The target is a nucleotidyltransferase domain-containing protein.

Target sequence: MPDDILSTIKNTILDAASKKNVSIEKIILFGSRARGDYTHKSDWDVVIITTTPLKKPLFWDLYIEIKRELTKNKIPADIIIIPKSIFEKKKRVVGNVAYYANKEGKIIWRKSSKRSKDGLKKQKMTY

Starting minibinder sequence: GITREELLERLKKKYEELEEEYGVDFKSLYLNIMIMIEDIEPTQEEADEIFKEFIEVFKKLVQ

The two are predicted to dock like this:
């Protein structure tokens, strides 16, 4: 039931972020689970892109809560948290986690825009 | 101060020791720190603080 696992990952991240008043830009699955070359023992590689940088205490509180909850659900996950500014800076740097998340990742959640319903019909772009 | 690479080597060795001792994967903890310091050269004080943070987070994850 991989869809149940992805929903659990997504909901765990969103619930923890909401509790701590952290704004999430998007959540990206990457690595073997995104490419389709995984085994049942493979980790779930997940990048969480926050809207703004987090100060260290909040960063670690968020990381610990997410990691603990996924461990309780027996989901072996590698959780990477980076701000949007760093993601945009590093997404073209070969060897960086942001590069692989951008190149081959699958967005499993994205923050909604109010204008996406009304104004983007003619200018929708697919990457 | 120590170099970023020396700090990362010490963290990796410690993470591998803890993984073997506790049987829990700490790779993402290491990766988050690596990303945090990717573009800086820490002072000795900063490196000591980062190592302490790693240990503190590790302790909270195994409780």
């Amino acid at each position: 039931m991989p869809d149940d696992i992805l929903s659990t990952i997504k909901n765990t991240i969103l619930d923890a972020a909401s509790k701590k008043n952290v704004s999430i830009e998007k959540i990206i699955l990457f690595g073997s689970r995104a490419r389709g070359d995984y085994t049942h023992k493979s980790d779930w590689d997940v990048v969480i892109i926050t809207t703004t940088p987090l100060k260290k205490p909040l960063f670690w509180d968020l990381y610990i809560e997410i990691k603990r909850e996924l461990t309780k659900n027996k989901i072996p996950a590698d959780i990477i948290i980076i701000p949007k500014s760093i993601f945009e800076k590093k997404k073209r740097v070969v060897g960086n986690v942001a590069y692989y998340a951008n190149k081959e990742g699958k967005i499993i959640w994205r923050k909604s825009s109010k204008r996406s319903k009304d104004g983007l019909k003619k200018q929708k772009m697919t990457y | 101060g120590i170099t970023r690479e020396e700090l990362l080597e010490r963290l990796k060795k410690k993470y591998e020791e803890l993984e073997e001792e506790y049987g829990v994967d700490f790779k993402s903890l290491y990766l988050n720190i690596m990303i945090m310091i990717e573009d800086i050269e820490p002072t000795q004080e900063e490196a000591d603080e980062i190592f302490k943070e790693f240990i503190e987070v590790f302790k909270k994850l195994v409780q």

All structures and binding effects here were computed rather than measured, so they may be mistaken.

## Mutant 1

The starting design was the first parent, and it received p.Lys27Tyr + p.Lys60Glu. Binder Lys27, in helix 2, had formed a salt bridge with target Asp78. Lys60, in helix 3, had rested against target Ile64 and shared a backbone hydrogen bond with Arg68.

The predicted outcome was a strongly destabilized complex. Tyr27 found no steady partner, while Glu60 kept the old contacts and added a salt bridge to target Arg68. Losing the charge pair at position 27 was the likelier cause, though neither replacement was tested alone.

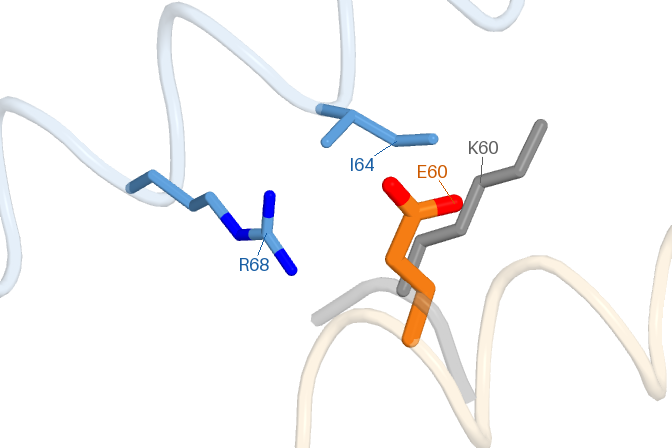
Binder p.Lys60Glu beside target Ile64 and Arg68, with the old side chain gray, the new one orange and target residues blue. Only one of the repeated predictions is pictured each time, with dashes for its possible hydrogen bonds; the text goes by what most predictions agree on, which may be fewer bonds.

## Mutant 2

The replacements p.Lys27Glu + p.Lys60Gln changed the same binder lysines, one paired with target Asp78 and the other touching Ile64 and Arg68.

This mutant was expected to bind far less avidly than the parent. Gln60 retained the lysine's contacts, but Glu27 made no lasting ones. An acid cannot replace lysine as a partner for aspartate, which again suggested that position 27 needed its positive charge.

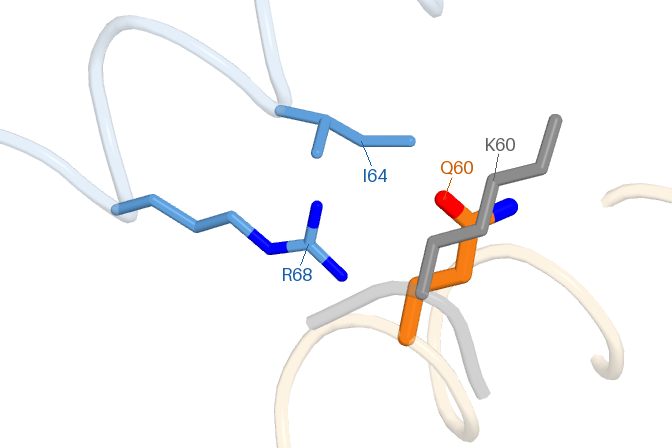
Binder p.Lys60Gln with target Ile64 and Arg68.

## Mutant 3

With p.Asn32Gln, a helix 2 side chain grew by one methylene. Binder Asn32 had lain against target Phe59, Trp60 and Ile80 and hydrogen-bonded to the backbone of Ile79 and Ile81.

Compared with the parent, this was predicted to enhance affinity, and the mutant became the new parent. Gln32 kept the bond to target Ile81, gave up the one to Ile79, and extended its packing to Tyr63 and Ile81. The longer amide probably fitted better between the target's helix and strand, even though binder Ser28, Leu31 and Ile35 each lost some packing.

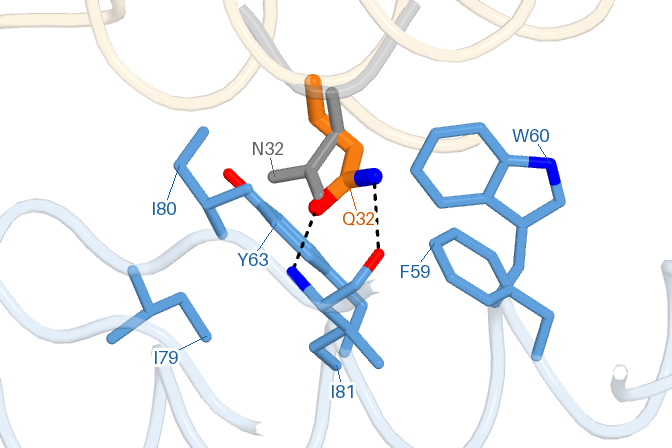
Binder p.Asn32Gln among target Phe59, Trp60, Tyr63, Ile79, Ile80 and Ile81.

## Mutant 4

Next came p.Ser28Gly + p.Pro42Leu. Binder Ser28, in helix 2, had hydrogen-bonded to target Tyr63 and touched Asp78, while the loop residue Pro42 had no steady target contact.

The modelled outcome was a more stable complex, so both replacements were carried forward. Gly28 only grazed target Tyr63 and the strand from Asp78 to Ile80, Leu42 stayed off the interface, and binder Gln32 lost its packing against Ile81. These contacts did not explain the gain, although removing a side chain may have eased a tight fit.

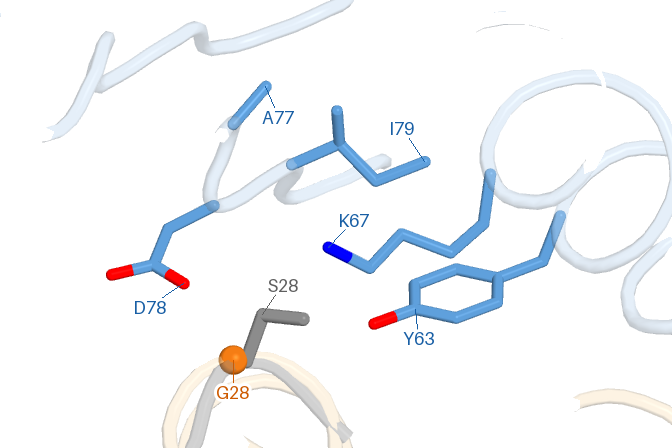
Binder p.Ser28Gly near target Tyr63, Asp78 and Ile79.

## Mutant 5

The pair p.Leu29Glu + p.Val57Glu put acids into helices 2 and 3. Binder Leu29 had covered target Trp60 and Tyr63, with a backbone hydrogen bond to the latter, and Val57 had touched Trp60 and Ile64.

The mutant was predicted to bind less avidly than the parent and was dropped. Glu29 stayed on target Tyr63 and gained a salt bridge to Lys67, but binder positions 29, 32 and 33 all lost Trp60, and Glu57 lost Ile64. The new charge pair apparently could not repay the lost hydrophobic packing.

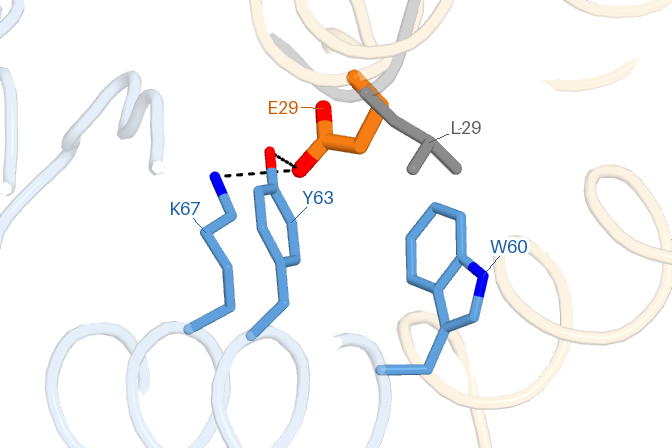
Binder p.Leu29Glu with target Trp60, Tyr63 and Lys67.

## Mutant 6

Both replacements in p.Gln32Asn + p.Met34Leu lay in helix 2. Binder Gln32 had contacted target Phe59, Trp60, Tyr63 and Ile80 and bonded to the Ile81 backbone. Met34 had no regular partner on the target.

Relative to the parent, the pair was computed to reduce affinity sharply. Asn32 regained the bond to the target's Ile79 backbone but no longer reached Trp60 or Tyr63, and Leu34 made no steady contact. This supported the value of glutamine's length seen in mutant 3, though Leu34 may have contributed.

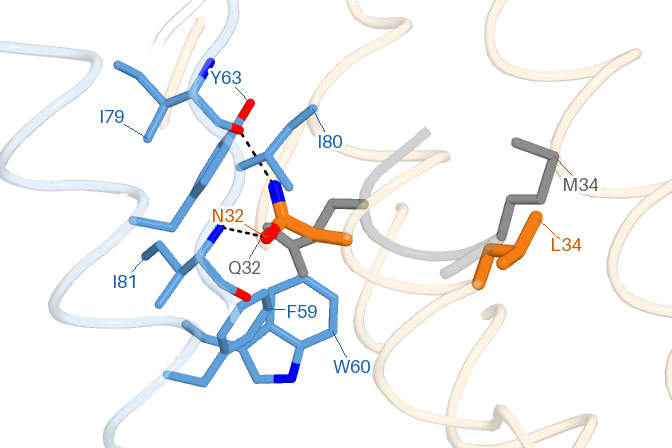
Binder p.Gln32Asn + p.Met34Leu with target Phe59, Trp60, Tyr63 and Ile79 to Ile81.

## Mutant 7

In p.Gln32Phe + p.Ile35Arg, the binder glutamine spanning the target's aromatic residues and strand was changed along with Ile35, a helix 2 neighbor that had leaned on target Ile80 and Val97.

The predicted result was a severely destabilized complex. No reliable binding arrangement emerged, so there were no new contacts to interpret. Phenylalanine lacks the hydrogen-bonding amide and arginine brings charge to a nonpolar patch, so either could have been responsible.

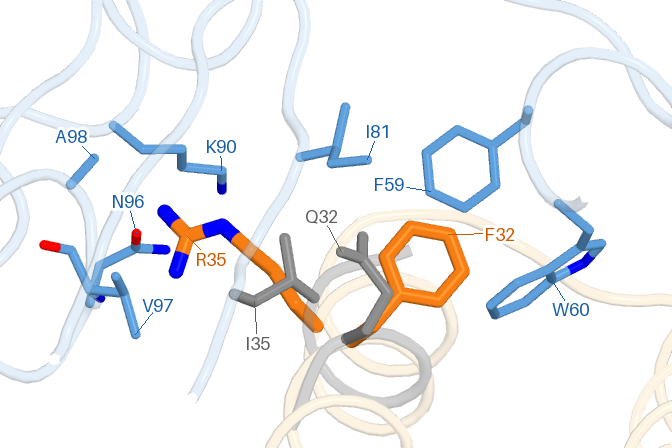
Binder p.Gln32Phe + p.Ile35Arg laid onto the parent's pose, near target Phe59, Trp60, Ile81, Lys90, Asn96 and Val97.

## Mutant 8

Two aromatic residues arrived with p.Met36Trp + p.Asp39Tyr. Binder Met36, in helix 2, had nestled against target Phe59 and Trp60, and Asp39, in the following loop, had formed a salt bridge with target Lys90.

This mutant was expected to bind much less avidly than the parent. Trp36 touched target Lys56 instead of the aromatic pair, Tyr39 traded the salt bridge for contact with Ile86, and binder Gln32 lost Trp60. Excess bulk and the missing charge were both plausible causes.

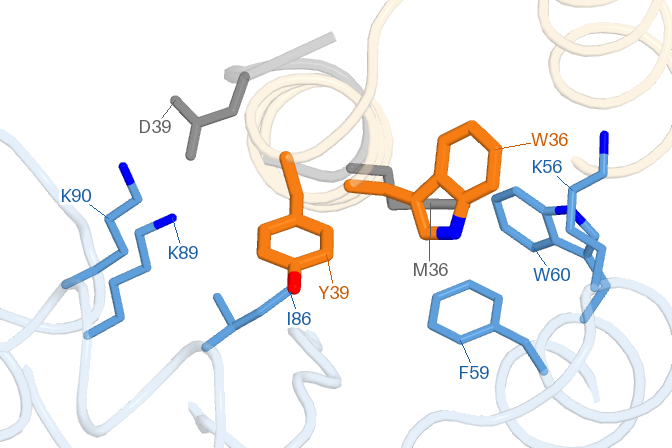
Binder p.Met36Trp + p.Asp39Tyr with target Lys56, Phe59, Trp60, Ile86 and Lys90.

## Mutant 9

The single replacement p.Phe58Tyr added a hydroxyl to a binder helix 3 residue with no steady target contact.

It was predicted to reduce affinity, and the parent was kept. Tyr58 did not engage the target either, so the contacts offered no explanation. The polar group may have disturbed the binder's own packing.

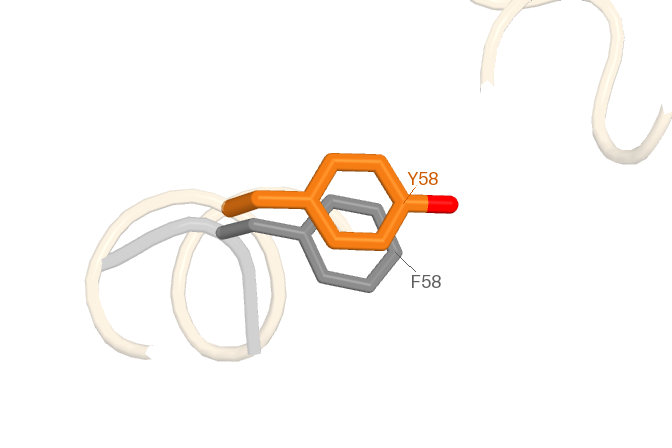
Binder p.Phe58Tyr, with no target residue close enough to draw.

## Mutant 10

The next pair was p.Ile33Gln + p.Asp39Trp. Binder Ile33, in helix 2, had touched target Trp60, while Asp39 had paired with target Lys90.

The computed outcome was a far less stable complex. Gln33 still touched Trp60, and Trp39 lay against target Ile82, Pro83 and Ile86. As in mutant 8, aromatic packing seemed a poor substitute for the salt bridge, although a polar residue at position 33 could also have been costly.

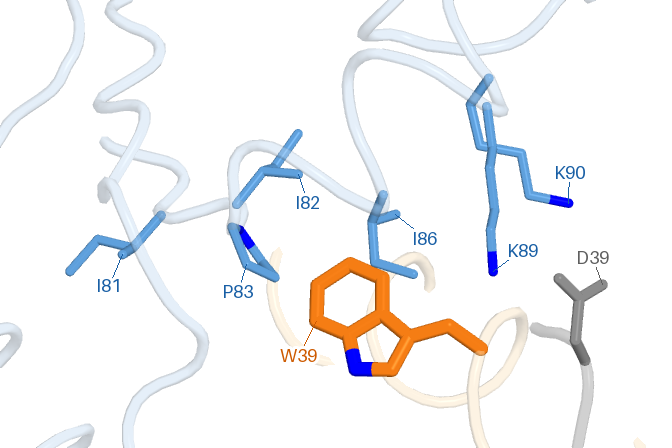
Binder p.Asp39Trp near target Ile82, Pro83, Ile86 and Lys90.

## Mutant 11

With p.Gln32Val + p.Asp39Ser, two binder side chains shrank. Gln32 had linked the target's aromatic patch to its Ile81 backbone, and Asp39 had supplied the salt bridge to Lys90.

The mutant was predicted to bind far less avidly than the parent, and it could not be placed on the target with confidence. Valine lacks glutamine's reach and amide, and serine lacks a charge, so two anchors had probably gone at once.

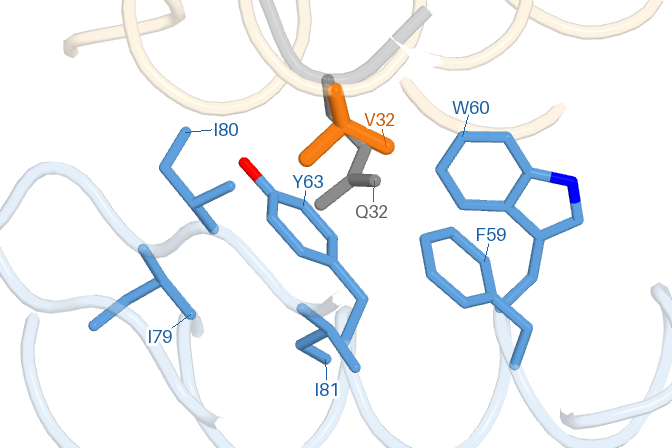
Binder p.Gln32Val with target Phe59, Trp60, Tyr63 and Ile79 to Ile81.

## Mutant 12

Then came p.Asp25Gly + p.Met36Leu. The binder's loop residue Asp25 had sat near the like charges of target Asp43 and Asp78, and Met36 had contacted target Phe59 and Trp60.

Against the parent, the pair was expected to lower affinity and was not kept. Gly25 made no steady contact, Leu36 retained both aromatic partners, and binder Gly28 gained backbone hydrogen bonds to target Tyr63 and Asp78. The contacts did not account for the loss. A floppier loop or a poorer fit of branched leucine might have outweighed the relief from repulsion.

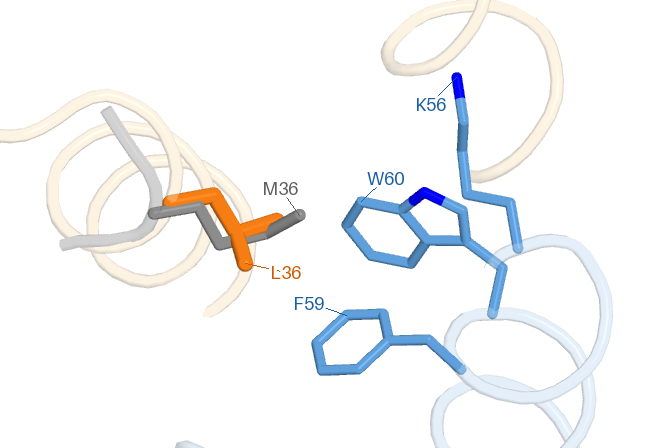
Binder p.Met36Leu with target Lys56, Phe59 and Trp60.

## Mutant 13

The pair p.Glu19Lys + p.Ile35Leu combined a charge reversal with a change of shape. Binder Glu19, in helix 1, had no steady target contact, while Ile35 had rested on target Ile80 and Val97.

The predicted outcome was a stabilized complex, and this mutant became the parent. Leu35 kept the same partners and Lys19 stayed off the interface. Elsewhere, binder Phe26 met target Lys67, Lys27 packed against Asp78, Gly28 gained a backbone hydrogen bond to Tyr63, and Asp25 was no longer close to the target's aspartates. A small shift in seating may have helped, but neither replacement could be credited alone.

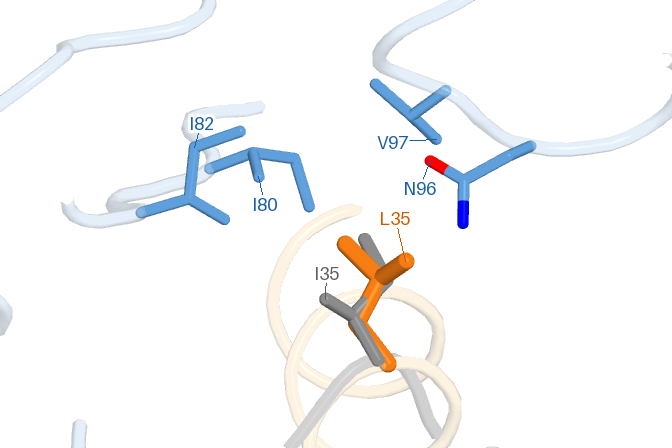
Binder p.Ile35Leu with target Ile80, Ile82, Asn96 and Val97.

## Mutant 14

The replacements p.Leu31Ser + p.Leu61Phe changed two binder leucines. Leu31, in helix 2, had only brushed target Ile80, and Leu61, in helix 3, had lain against target Ile64 and Lys67.

This mutant was expected to bind less avidly than the parent and was set aside. Ser31 still skimmed Ile80, while Phe61 kept its partners and added packing and a backbone hydrogen bond to target Arg68. The added contacts left the decline unexplained, though serine's weaker preference for helices might have mattered.

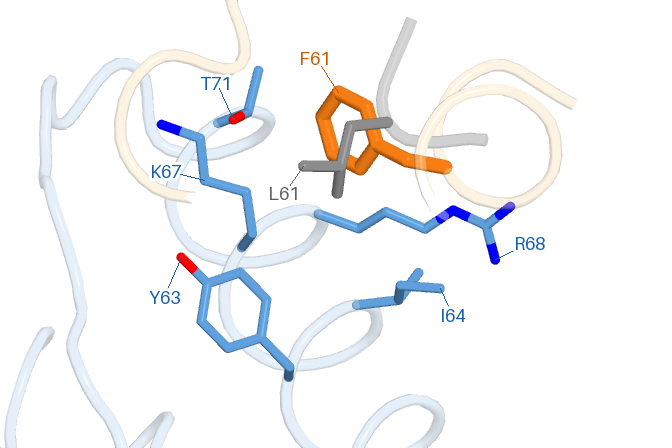
Binder p.Leu61Phe near target Ile64, Lys67 and Arg68.

## Mutant 15

With p.Lys27Arg, one basic residue replaced another. Binder Lys27 had both packed against target Asp78 and formed a salt bridge with it.

The replacement was predicted to roughly preserve affinity, so the parent stayed. Arg27 held Asp78 and also bridged to target Asp45, without evident benefit. Together with mutants 1 and 2, this suggested that positive charge mattered more than which residue carried it.

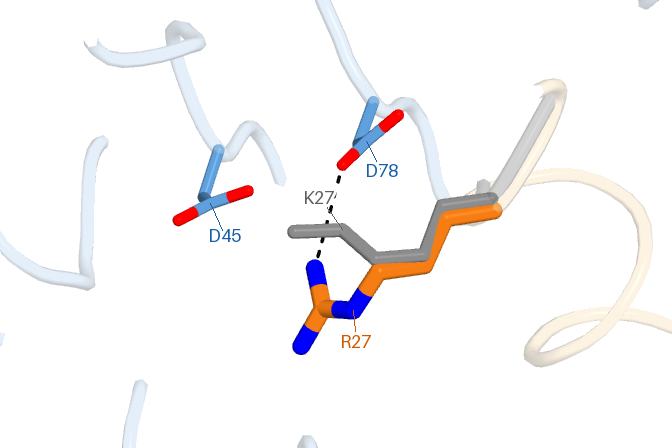
Binder p.Lys27Arg with target Asp45 and Asp78.

## Mutant 16

Another pair was p.Phe26Gln + p.Ile33Met. The binder's loop residue Phe26 had leaned on target Lys67, and Ile33 on target Trp60.

The modelled outcome was a less stable complex, and the parent was retained. Gln26 scarcely reached Lys67, whereas Met33 still touched Trp60. Losing the ring against the lysine's hydrocarbon stem was a plausible cause, as was methionine's greater flexibility.

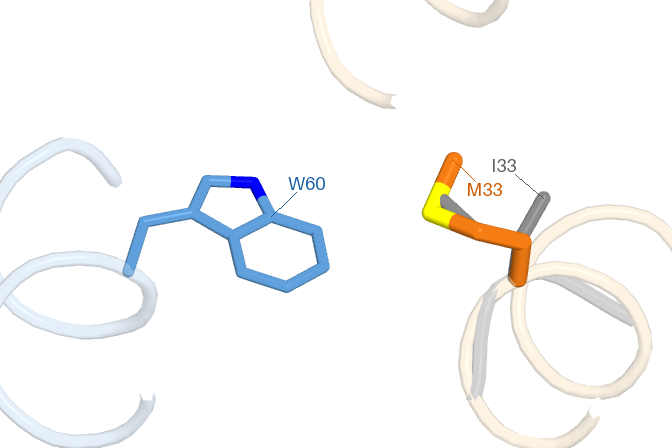
Binder p.Ile33Met beside target Trp60.

## The resulting design

The best design was mutant 13, carrying p.Glu19Lys + p.Ser28Gly + p.Asn32Gln + p.Ile35Leu + p.Pro42Leu. It was predicted to bind far better than the starting design, with a confidently modelled interface.

Final sequence: GITREELLERLKKKYEELKEEYGVDFKGLYLQIMLMIEDIELTQEEADEIFKEFIEVFKKLVQ

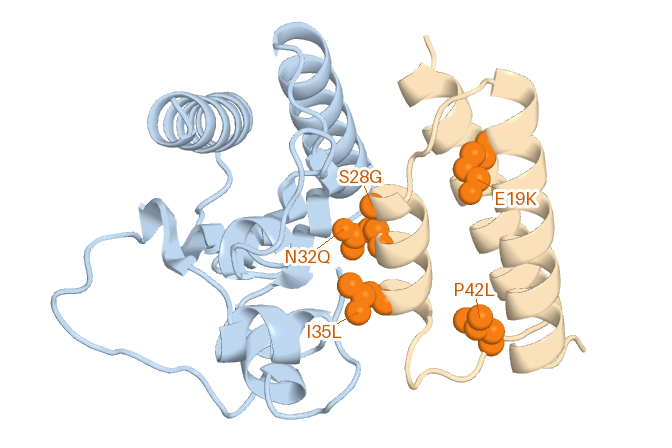
The whole final complex, with the target pale blue, the binder pale orange and side chains that differ from the start as orange spheres.

## What the predictions favored

Binder helix 2 carried most of the interface. The clearest preference was for glutamine at 32, long enough to meet target Phe59, Trp60 and Tyr63 while bonding to the Ile81 backbone. Around it, the predictions favored nonpolar Leu29, Ile33 and Met36 on the aromatic patch and leucine at 35 on target Ile80 and Val97, with glycine at 28. Leu35 and Gly28 each arrived with a second replacement, so their individual value remained uncertain. Binder Phe26, Val57 and Leu61 extended the packing along the target helix bearing Trp60, Ile64 and Lys67.

At the edges, the predictions favored lysine or arginine at binder position 27 for target Asp78, and aspartate at 39 for target Lys90. They argued, mostly from paired replacements, against removing those charges, putting acids beside target Trp60, shortening residue 32, placing bulky rings at 32 or 36, or adding a hydroxyl to binder Phe58.